Side-chain substitutions in a minibinder directed at a CheX-like protein

The target is a chemotaxis phosphatase CheX-like domain-containing protein from Spirochaetota.

Target sequence: MESLQAKNRLAFLNPFIVSAIKVIREMTRVNVVKKAVLLKRGKKSSGGVGIILDLKGDITGKVAYEFSREMTMRLSSMMLRESMIFTSSKDEYKQLLESAILELANIISGNATLYLEQNGFNCDITTPQFYLGKDVDLIPFYLMTIIIEFGTEYGNFTINLSLNNKKYF

Starting binder sequence: MTLVARLRRIFDAVAGYPESNPGDEVTIEVLRGADAADPDLRALALRIARANPVLEVVRAEIDGDSAYLTVRLRPR

Predicted structure:
Amino acid sequence: MESLQAKNRLAFLNPFIVSAIKVIREMTRVNVVKKAVLLKRGKKSSGGVGIILDLKGDITGKVAYEFSREMTMRLSSMMLRESMIFTSSKDEYKQLLESAILELANIISGNATLYLEQNGFNCDITTPQFYLGKDVDLIPFYLMTIIIEFGTEYGNFTINLSLNNKKYF
Amino acid sequence: MTLVARLRRIFDAVAGYPESNPGDEVTIEVLRGADAADPDLRALALRIARANPVLEVVRAEIDGDSAYLTVRLRPR
Repeated sequence: MESLQAKNRLAFLNPFIVSAIKVIREMTRVNVVKKAVLLKRGKKSSGGVGIILDLKGDITGKVAYEFSREMTMRLSSMMLRESMIFTSSKDEYKQLLESAILELANIISGNATLYLEQNGFNCDITTPQFYLGKDVDLIPFYLMTIIIEFGTEYGNFTINLSLNNKKYF
Repeated sequence: MTLVARLRRIFDAVAGYPESNPGDEVTIEVLRGADAADPDLRALALRIARANPVLEVVRAEIDGDSAYLTVRLRPR
């Protein structure tokens, strides 16, 4: 019998919390702490960098990341410094920073699906999409959303989940 | 689903979240729009939260078009 804990909608939090802390430390050496959890409908961007992907399979729905601009610059720069990439222009460097933060979100979400698979939920992620601007609907206003706020020494970011367990619902 | 049934399910899910640390707070949008402006519905939401045997309400707020309750596990 599959775990009865899978009926609790909050059960999806820990794979993403653990993955965010682990992956960000491994790739950037930045320490991450969970600060707050908010349950509400929808998520509008607050002017930072938004990244949206979907889960498909036993768990379906949306995953949205929001990093402040400062956080994006710092984490991306730390990732690129490790790569020792030379650029010929400001525009090229900006494109690499954007690619780095997209890659970070992809790795966090991929690692979270590995934890979900260990718990019996086969799922996959879609290619993350990049969004800029204030008041963008990262998650539609009618979807129940779990907002996890994380803190670092460089500022805060969120992972926003609107997920459903299709295996047991 | 009625408002009462929906809020009870949400509070039960928060109360049963197995990875909660004592003192951890969860903030919940309990009402939106015209419902959030209704003082009788706000009082009902608070009453439902307070009926939960393992949660305590630490804050009640109206922000924008929404009413929020912040809850945590009761002290042991």

All structures and effects on binding described here come from computed models of the complex rather than from measurement.

Provided E61R is present, the binder's hold on the target is predicted to tighten. Position 61 lies on the binder's second strand, where neither glutamate nor arginine keeps contact with the target, so the contacts do not explain why reversing the charge helps. The variant becomes the template, the best design so far, on which further substitutions are made.

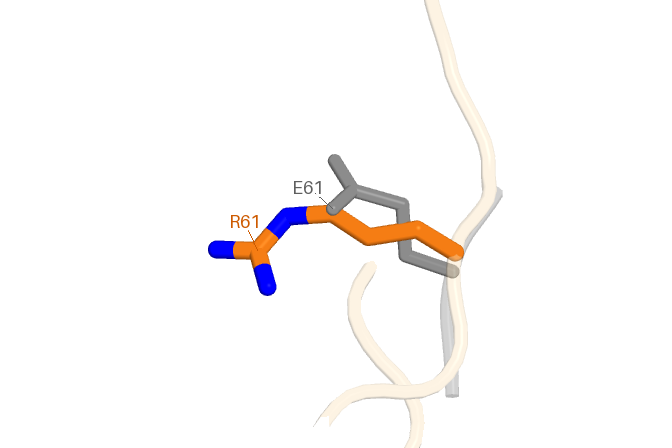
E61R, with the old side chain in gray and the new in orange; target residues, blue in close-ups, are too distant to appear. Throughout, dashed lines are the polar contacts of just the one model drawn; a bond that most other predictions lack is treated as absent in the text.

If A13V+E25L is introduced, the binder is expected to bind worse than the template. In the first helix, A13 makes a backbone hydrogen bond to target N8, whereas valine rests against target R9 and L10. Loop position 25 only grazes target V37 either way. Binder V14 and E19 lose their packing on target L10 and N14, respectively, which may outweigh the new contacts. Neither substitution can be blamed alone, and both are dropped.

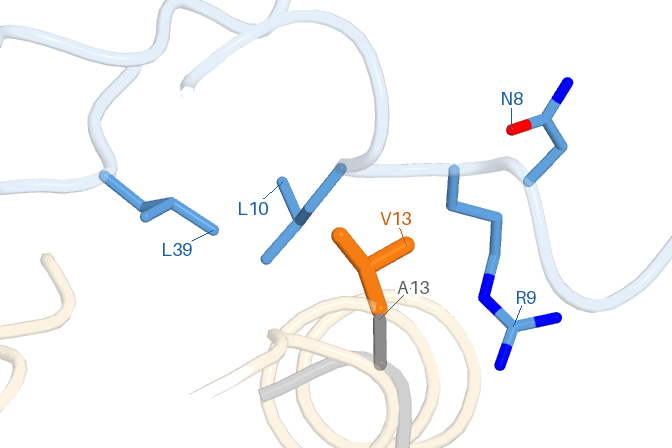
A13V beside target N8, R9, L10 and L39.

According to the prediction, the R9Q variant binds worse than the template. Binder R9, in the first helix, has no persistent partner here. Glutamine settles against target S3, but binder V14 parts from target L10, possibly because the helix sits differently. Arginine is retained.

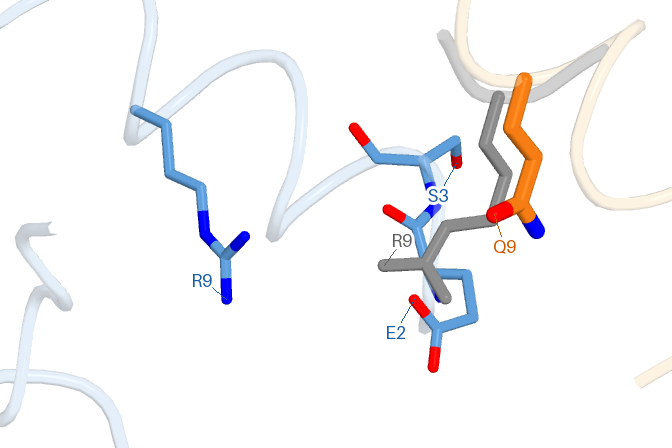
R9Q with target E2, S3 and R9.

For Y68Q, the computed effect on binding is strongly unfavorable. Y68, on the binder's third strand, lies against target L38, which glutamine scarcely reaches. A broad aromatic ring probably covers this leucine better than a flexible polar amide can, and the template keeps it.

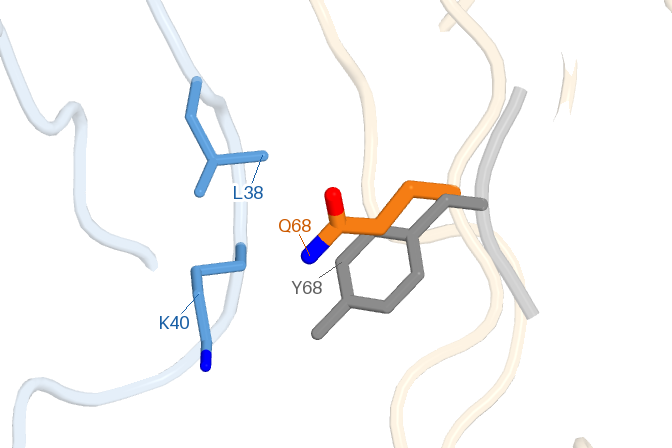
Y68Q near target L38 and K40.

T27L+R32K appears highly detrimental to predicted binding. In the template's first strand, T27 forms backbone hydrogen bonds with target V37 and L39 and contacts L38. Binder R32 hydrogen-bonds to the backbone of target R41 and F141, despite nearby positive charges. The variant cannot be placed reliably and is discarded. Leucine favors strands less than threonine, and lysine offers fewer hydrogen bonds than arginine, so either could be responsible.

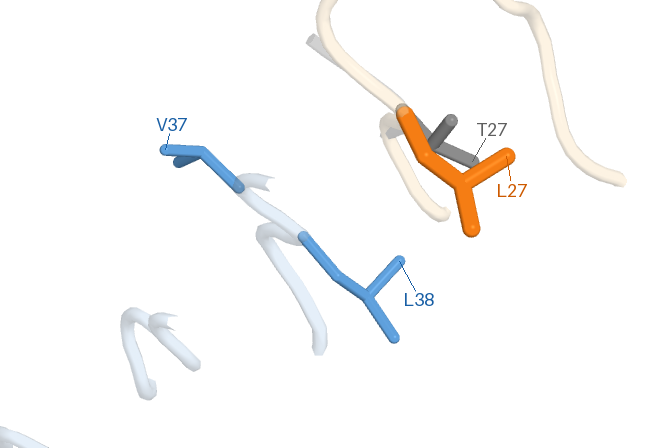
T27L with target V37 and L38, the variant superimposed on the template's pose.

The I10F variant shows poorer binding in the model and is set aside. In the first helix, I10 only brushes target L39 and M144. Phenylalanine makes fuller contact with M144, but binder V14 again loses target L10, suggesting that the larger ring is accommodated at its neighbors' expense.

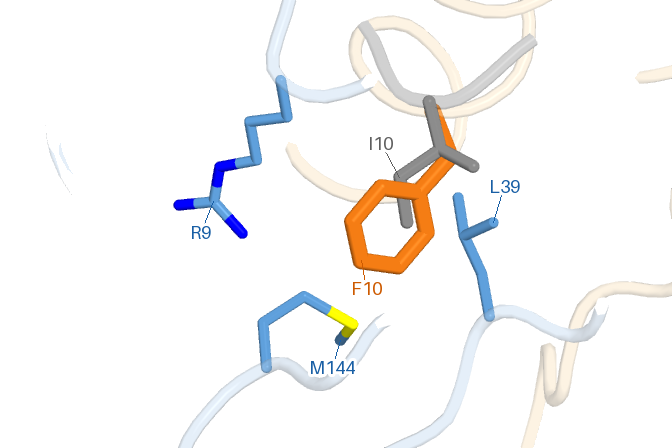
I10F among target R9, L39 and M144.

With A13Q present, the binder's predicted hold on the target stays about the same. Glutamine preserves the backbone hydrogen bond to target N8 and adds packing against that residue. This helical position seems to have room for a longer polar side chain without profiting from it, and the template retains alanine.

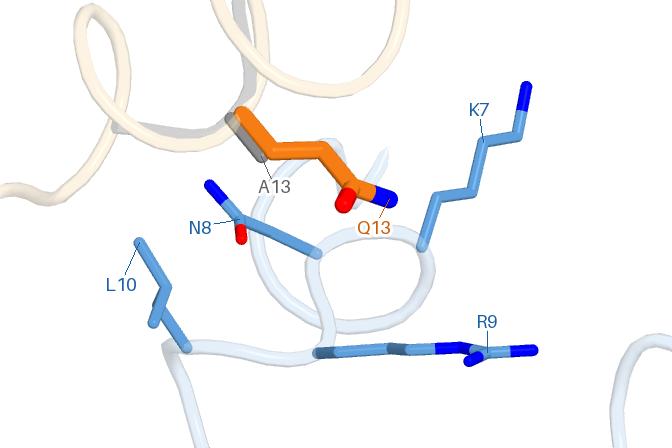
A13Q alongside target K7, N8, R9 and L10.

If I28V+E29K is made, binding is expected to be far worse. In the template's first strand, I28 lightly touches target L38 and L39, while E29 pairs with the backbone of target L39, lies against K40 and hydrogen-bonds to the R41 backbone. The variant yields no dependable binding arrangement and is rejected. A lysine beside two basic target residues is plausibly repelled, although the shortening at position 28 may also contribute.

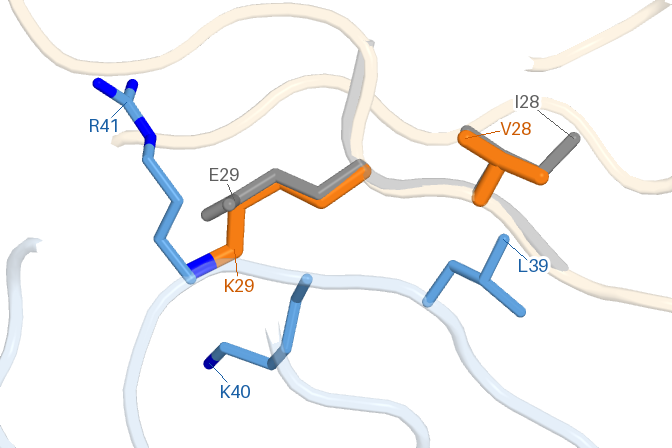
I28V+E29K with target L39, K40 and R41, the variant overlaid on the template's pose.

According to the prediction, the Y17F+I28F variant binds far worse than the template. Y17, in the first helix, normally rests on target L10 and L13, and binder I28 skims target L38 and L39. The variant's placement is uncertain, so new contacts cannot be assigned. The missing hydroxyl, the added bulk on the strand, or both might be at fault, and neither substitution is kept.

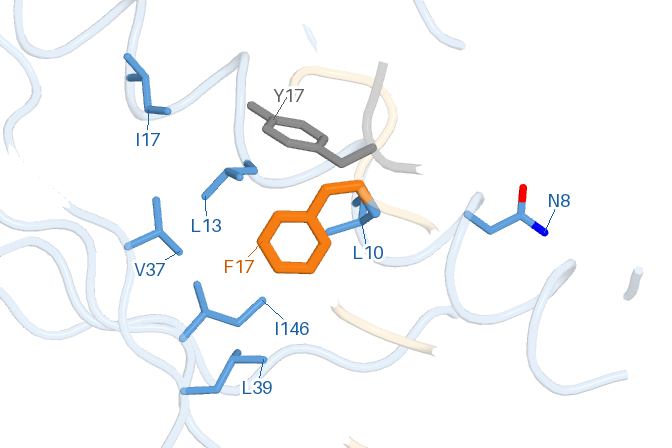
Y17F with target N8, L10, L13, I17, V37, L39 and I146.

For G16D+Y68W, the modelled effect on binding is unfavorable. Tryptophan keeps the contact with target L38 and extends to K40, while helical position 16 stays marginal to target N8. Binder P18 and I28 gain packing on target A11 and L39, respectively, but binder T27 loses its packing on target L38. The larger ring may displace the threonine, though the aspartate's effect is not isolated. The template is unchanged.

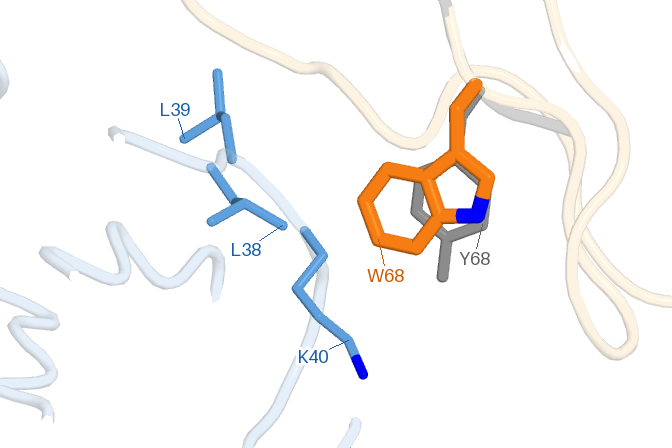
Y68W next to target L38, L39 and K40.

L44E appears beneficial to predicted binding and joins E61R in the template. Position 44, in the second helix, has no lasting target contact before or after. Elsewhere, binder A13 replaces V14 against target L10, so losing the V14 contact is not necessarily harmful. Added negative charge might suit the lysine- and arginine-rich site from a distance, but no direct contact accounts for the gain.

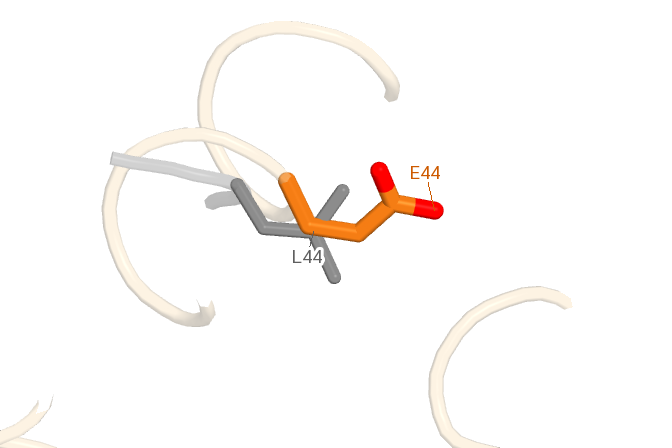
L44E, with no target residue near enough to be shown.

The V26D variant shows much poorer computed binding and is abandoned. V26, on the first strand, sits against target V37, and with aspartate the model finds no convincing placement for the binder. A charged group is costly to bury against valine, and aspartate is a poor strand former, so both packing and backbone pairing probably suffer.

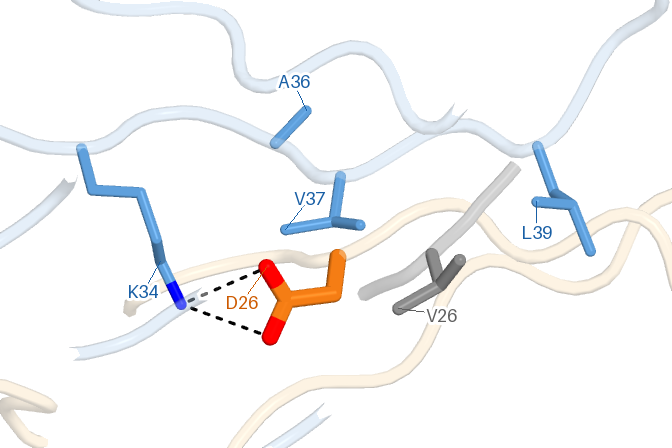
V26D with target K34, A36, V37 and L39.

Provided R9I is present, the binder's hold is predicted to loosen greatly. Binder R9 now lies near the like-charged target R9, yet removing its charge brings no benefit. Isoleucine contacts target S3, as glutamine does, while binder A13 loses target L10 and binder G16 loses a backbone hydrogen bond to target N8. Both replacements may therefore unsettle the first helix, and arginine stays.

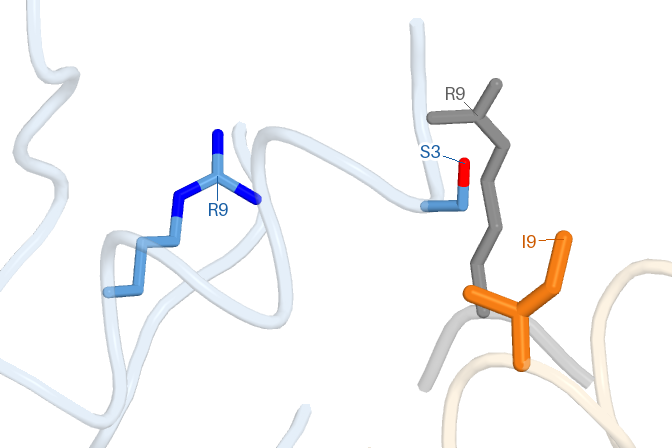
R9I beside target S3 and R9.

If E19A is made, the binder is expected to bind worse. E19, in the first helix, only grazes target Q5 in this template, and alanine has no stable contact. Binder Y17 gains packing on target L10, but binder A13 and G16 again lose their links to target L10 and N8. The cost seems to be indirect, and glutamate is retained.

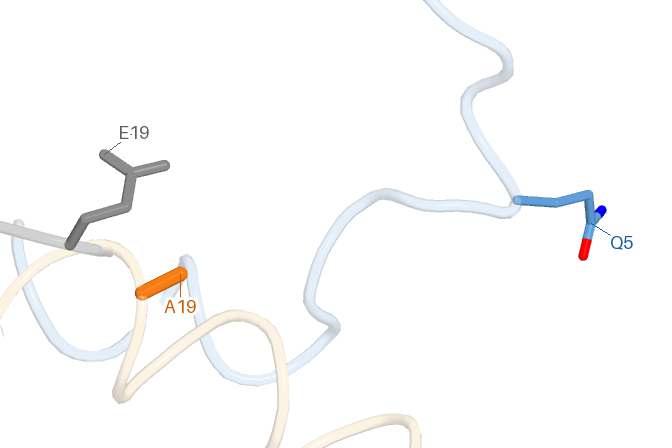
E19A with target Q5.

According to the prediction, the D24Q+T27W variant binds far worse than the template. Glutamine removes the charge with which loop residue D24 forms a salt bridge to target K34, and tryptophan puts a bulky ring where the binder pairs with target V37 and L39. No reliable complex emerges. Either change could disrupt this edge of the interface, and both are discarded.

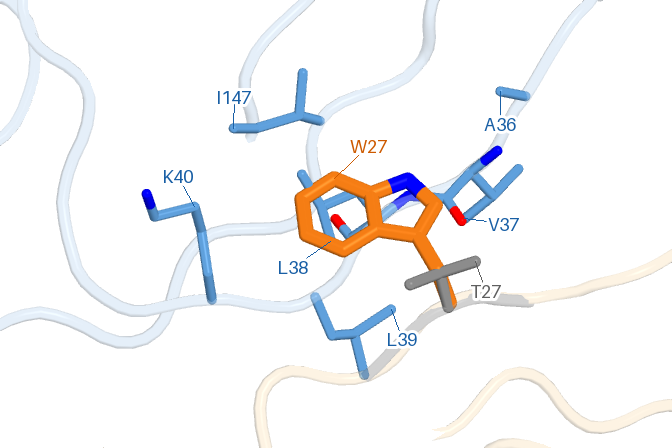
T27W with target A36, V37, L38, L39, K40 and I147, the variant superimposed on the template's pose.

For P18L+D63E, the computed effect on binding is favorable, and both substitutions enter the template. P18, in the first helix, contacts target Q5, whereas leucine has no regular partner, and second-strand position 63 has none before or after. Elsewhere, binder R9 gains a hydrogen bond to the target K167 backbone, binder I10 meets target F169, and binder Y17 meets target L10, although binder G16 loses its bond to target N8. Removing proline's backbone constraint may let the helix settle better, but a contribution from D63E cannot be excluded.

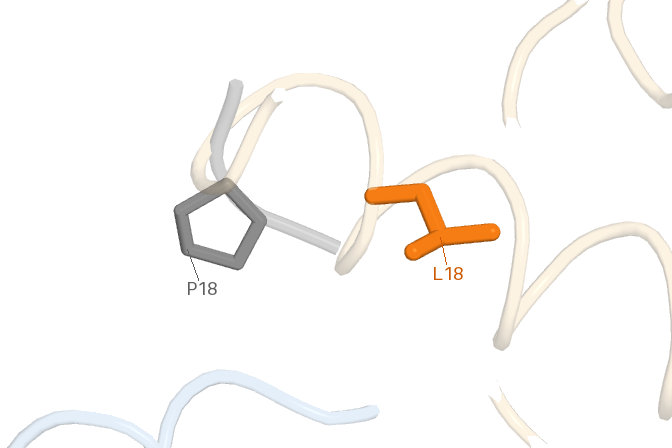
P18L, with the previous binder overlaid on the new pose and no target residue close enough to draw.

D12V appears inconsequential for predicted binding and is not adopted. In the first helix, D12 brushes target A6 and R9, while valine packs against target A6 and K7. Binder R9 loses its hydrogen bond to target K167, so the gain and loss may roughly cancel.

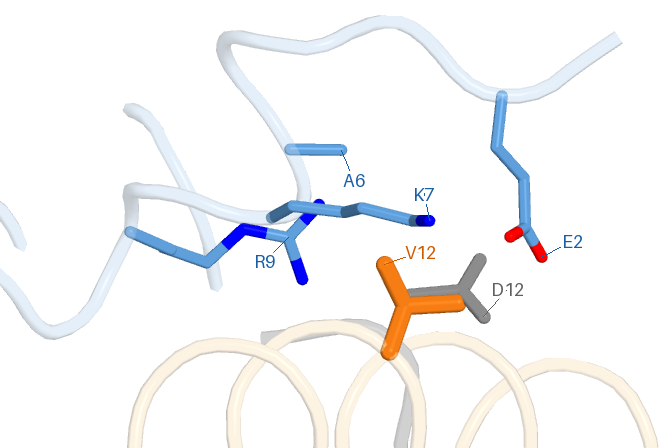
D12V among target E2, A6, K7 and R9.

The V26M variant shows essentially unchanged binding in the model, and valine stays. Methionine maintains the first strand's contact with target V37 and also reaches target L10, while binder R9 and I10 lose their contacts with target K167 and F169. Taken with V26D, this suggests that hydrophobic character matters more here than exact shape.

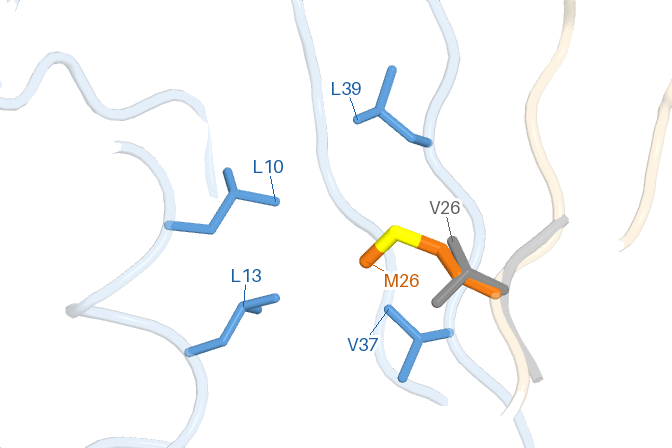
V26M with target L10, L13, V37 and L39.

The best design overall carries P18L+L44E+E61R+D63E. Its interface is modelled with confidence, and it is predicted to bind far better than the starting binder.

Final binder sequence: MTLVARLRRIFDAVAGYLESNPGDEVTIEVLRGADAADPDLRAEALRIARANPVLEVVRARIEGDSAYLTVRLRPR

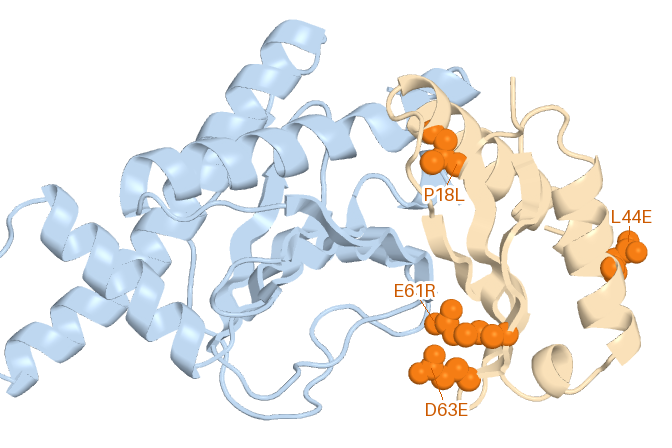
The whole final complex, with the target in pale blue, the binder in pale orange and side chains that differ from the start as orange spheres.

The predictions favor a binder whose first strand pairs with the backbone of target V37 and L39 through T27 and E29. Around this pairing, they favor a hydrophobic residue at position 26 against target V37, and tyrosine over glutamine at position 68 against target L38. In the final model, binder D24 and E29 form salt bridges with target K34 and R41, binder I28 rests on target L39, and binder R32 lies against target R41 and F141. These acidic, aliphatic and arginine side chains appear worth preserving, as does the compact T27, though the evidence for each comes from paired substitutions.

The first helix supplies the other part of the interface. Its aromatic Y17 covers target L10, L13, I17 and V37, its small A13 sits against target R9 and L10, its aliphatic I10 meets target F169, and its R9 reaches the target K167 backbone. The predictions disfavor aspartate at position 26, glutamine or isoleucine at 9, phenylalanine at 10 and alanine at 19, along with variants that enlarge 27 or 28 or put lysine at 29. Extra packing alone is no assurance of improvement. Every retained substitution lacks steady target contact of its own, so the predictions favor keeping the central contacts intact and refining the scaffold that presents them.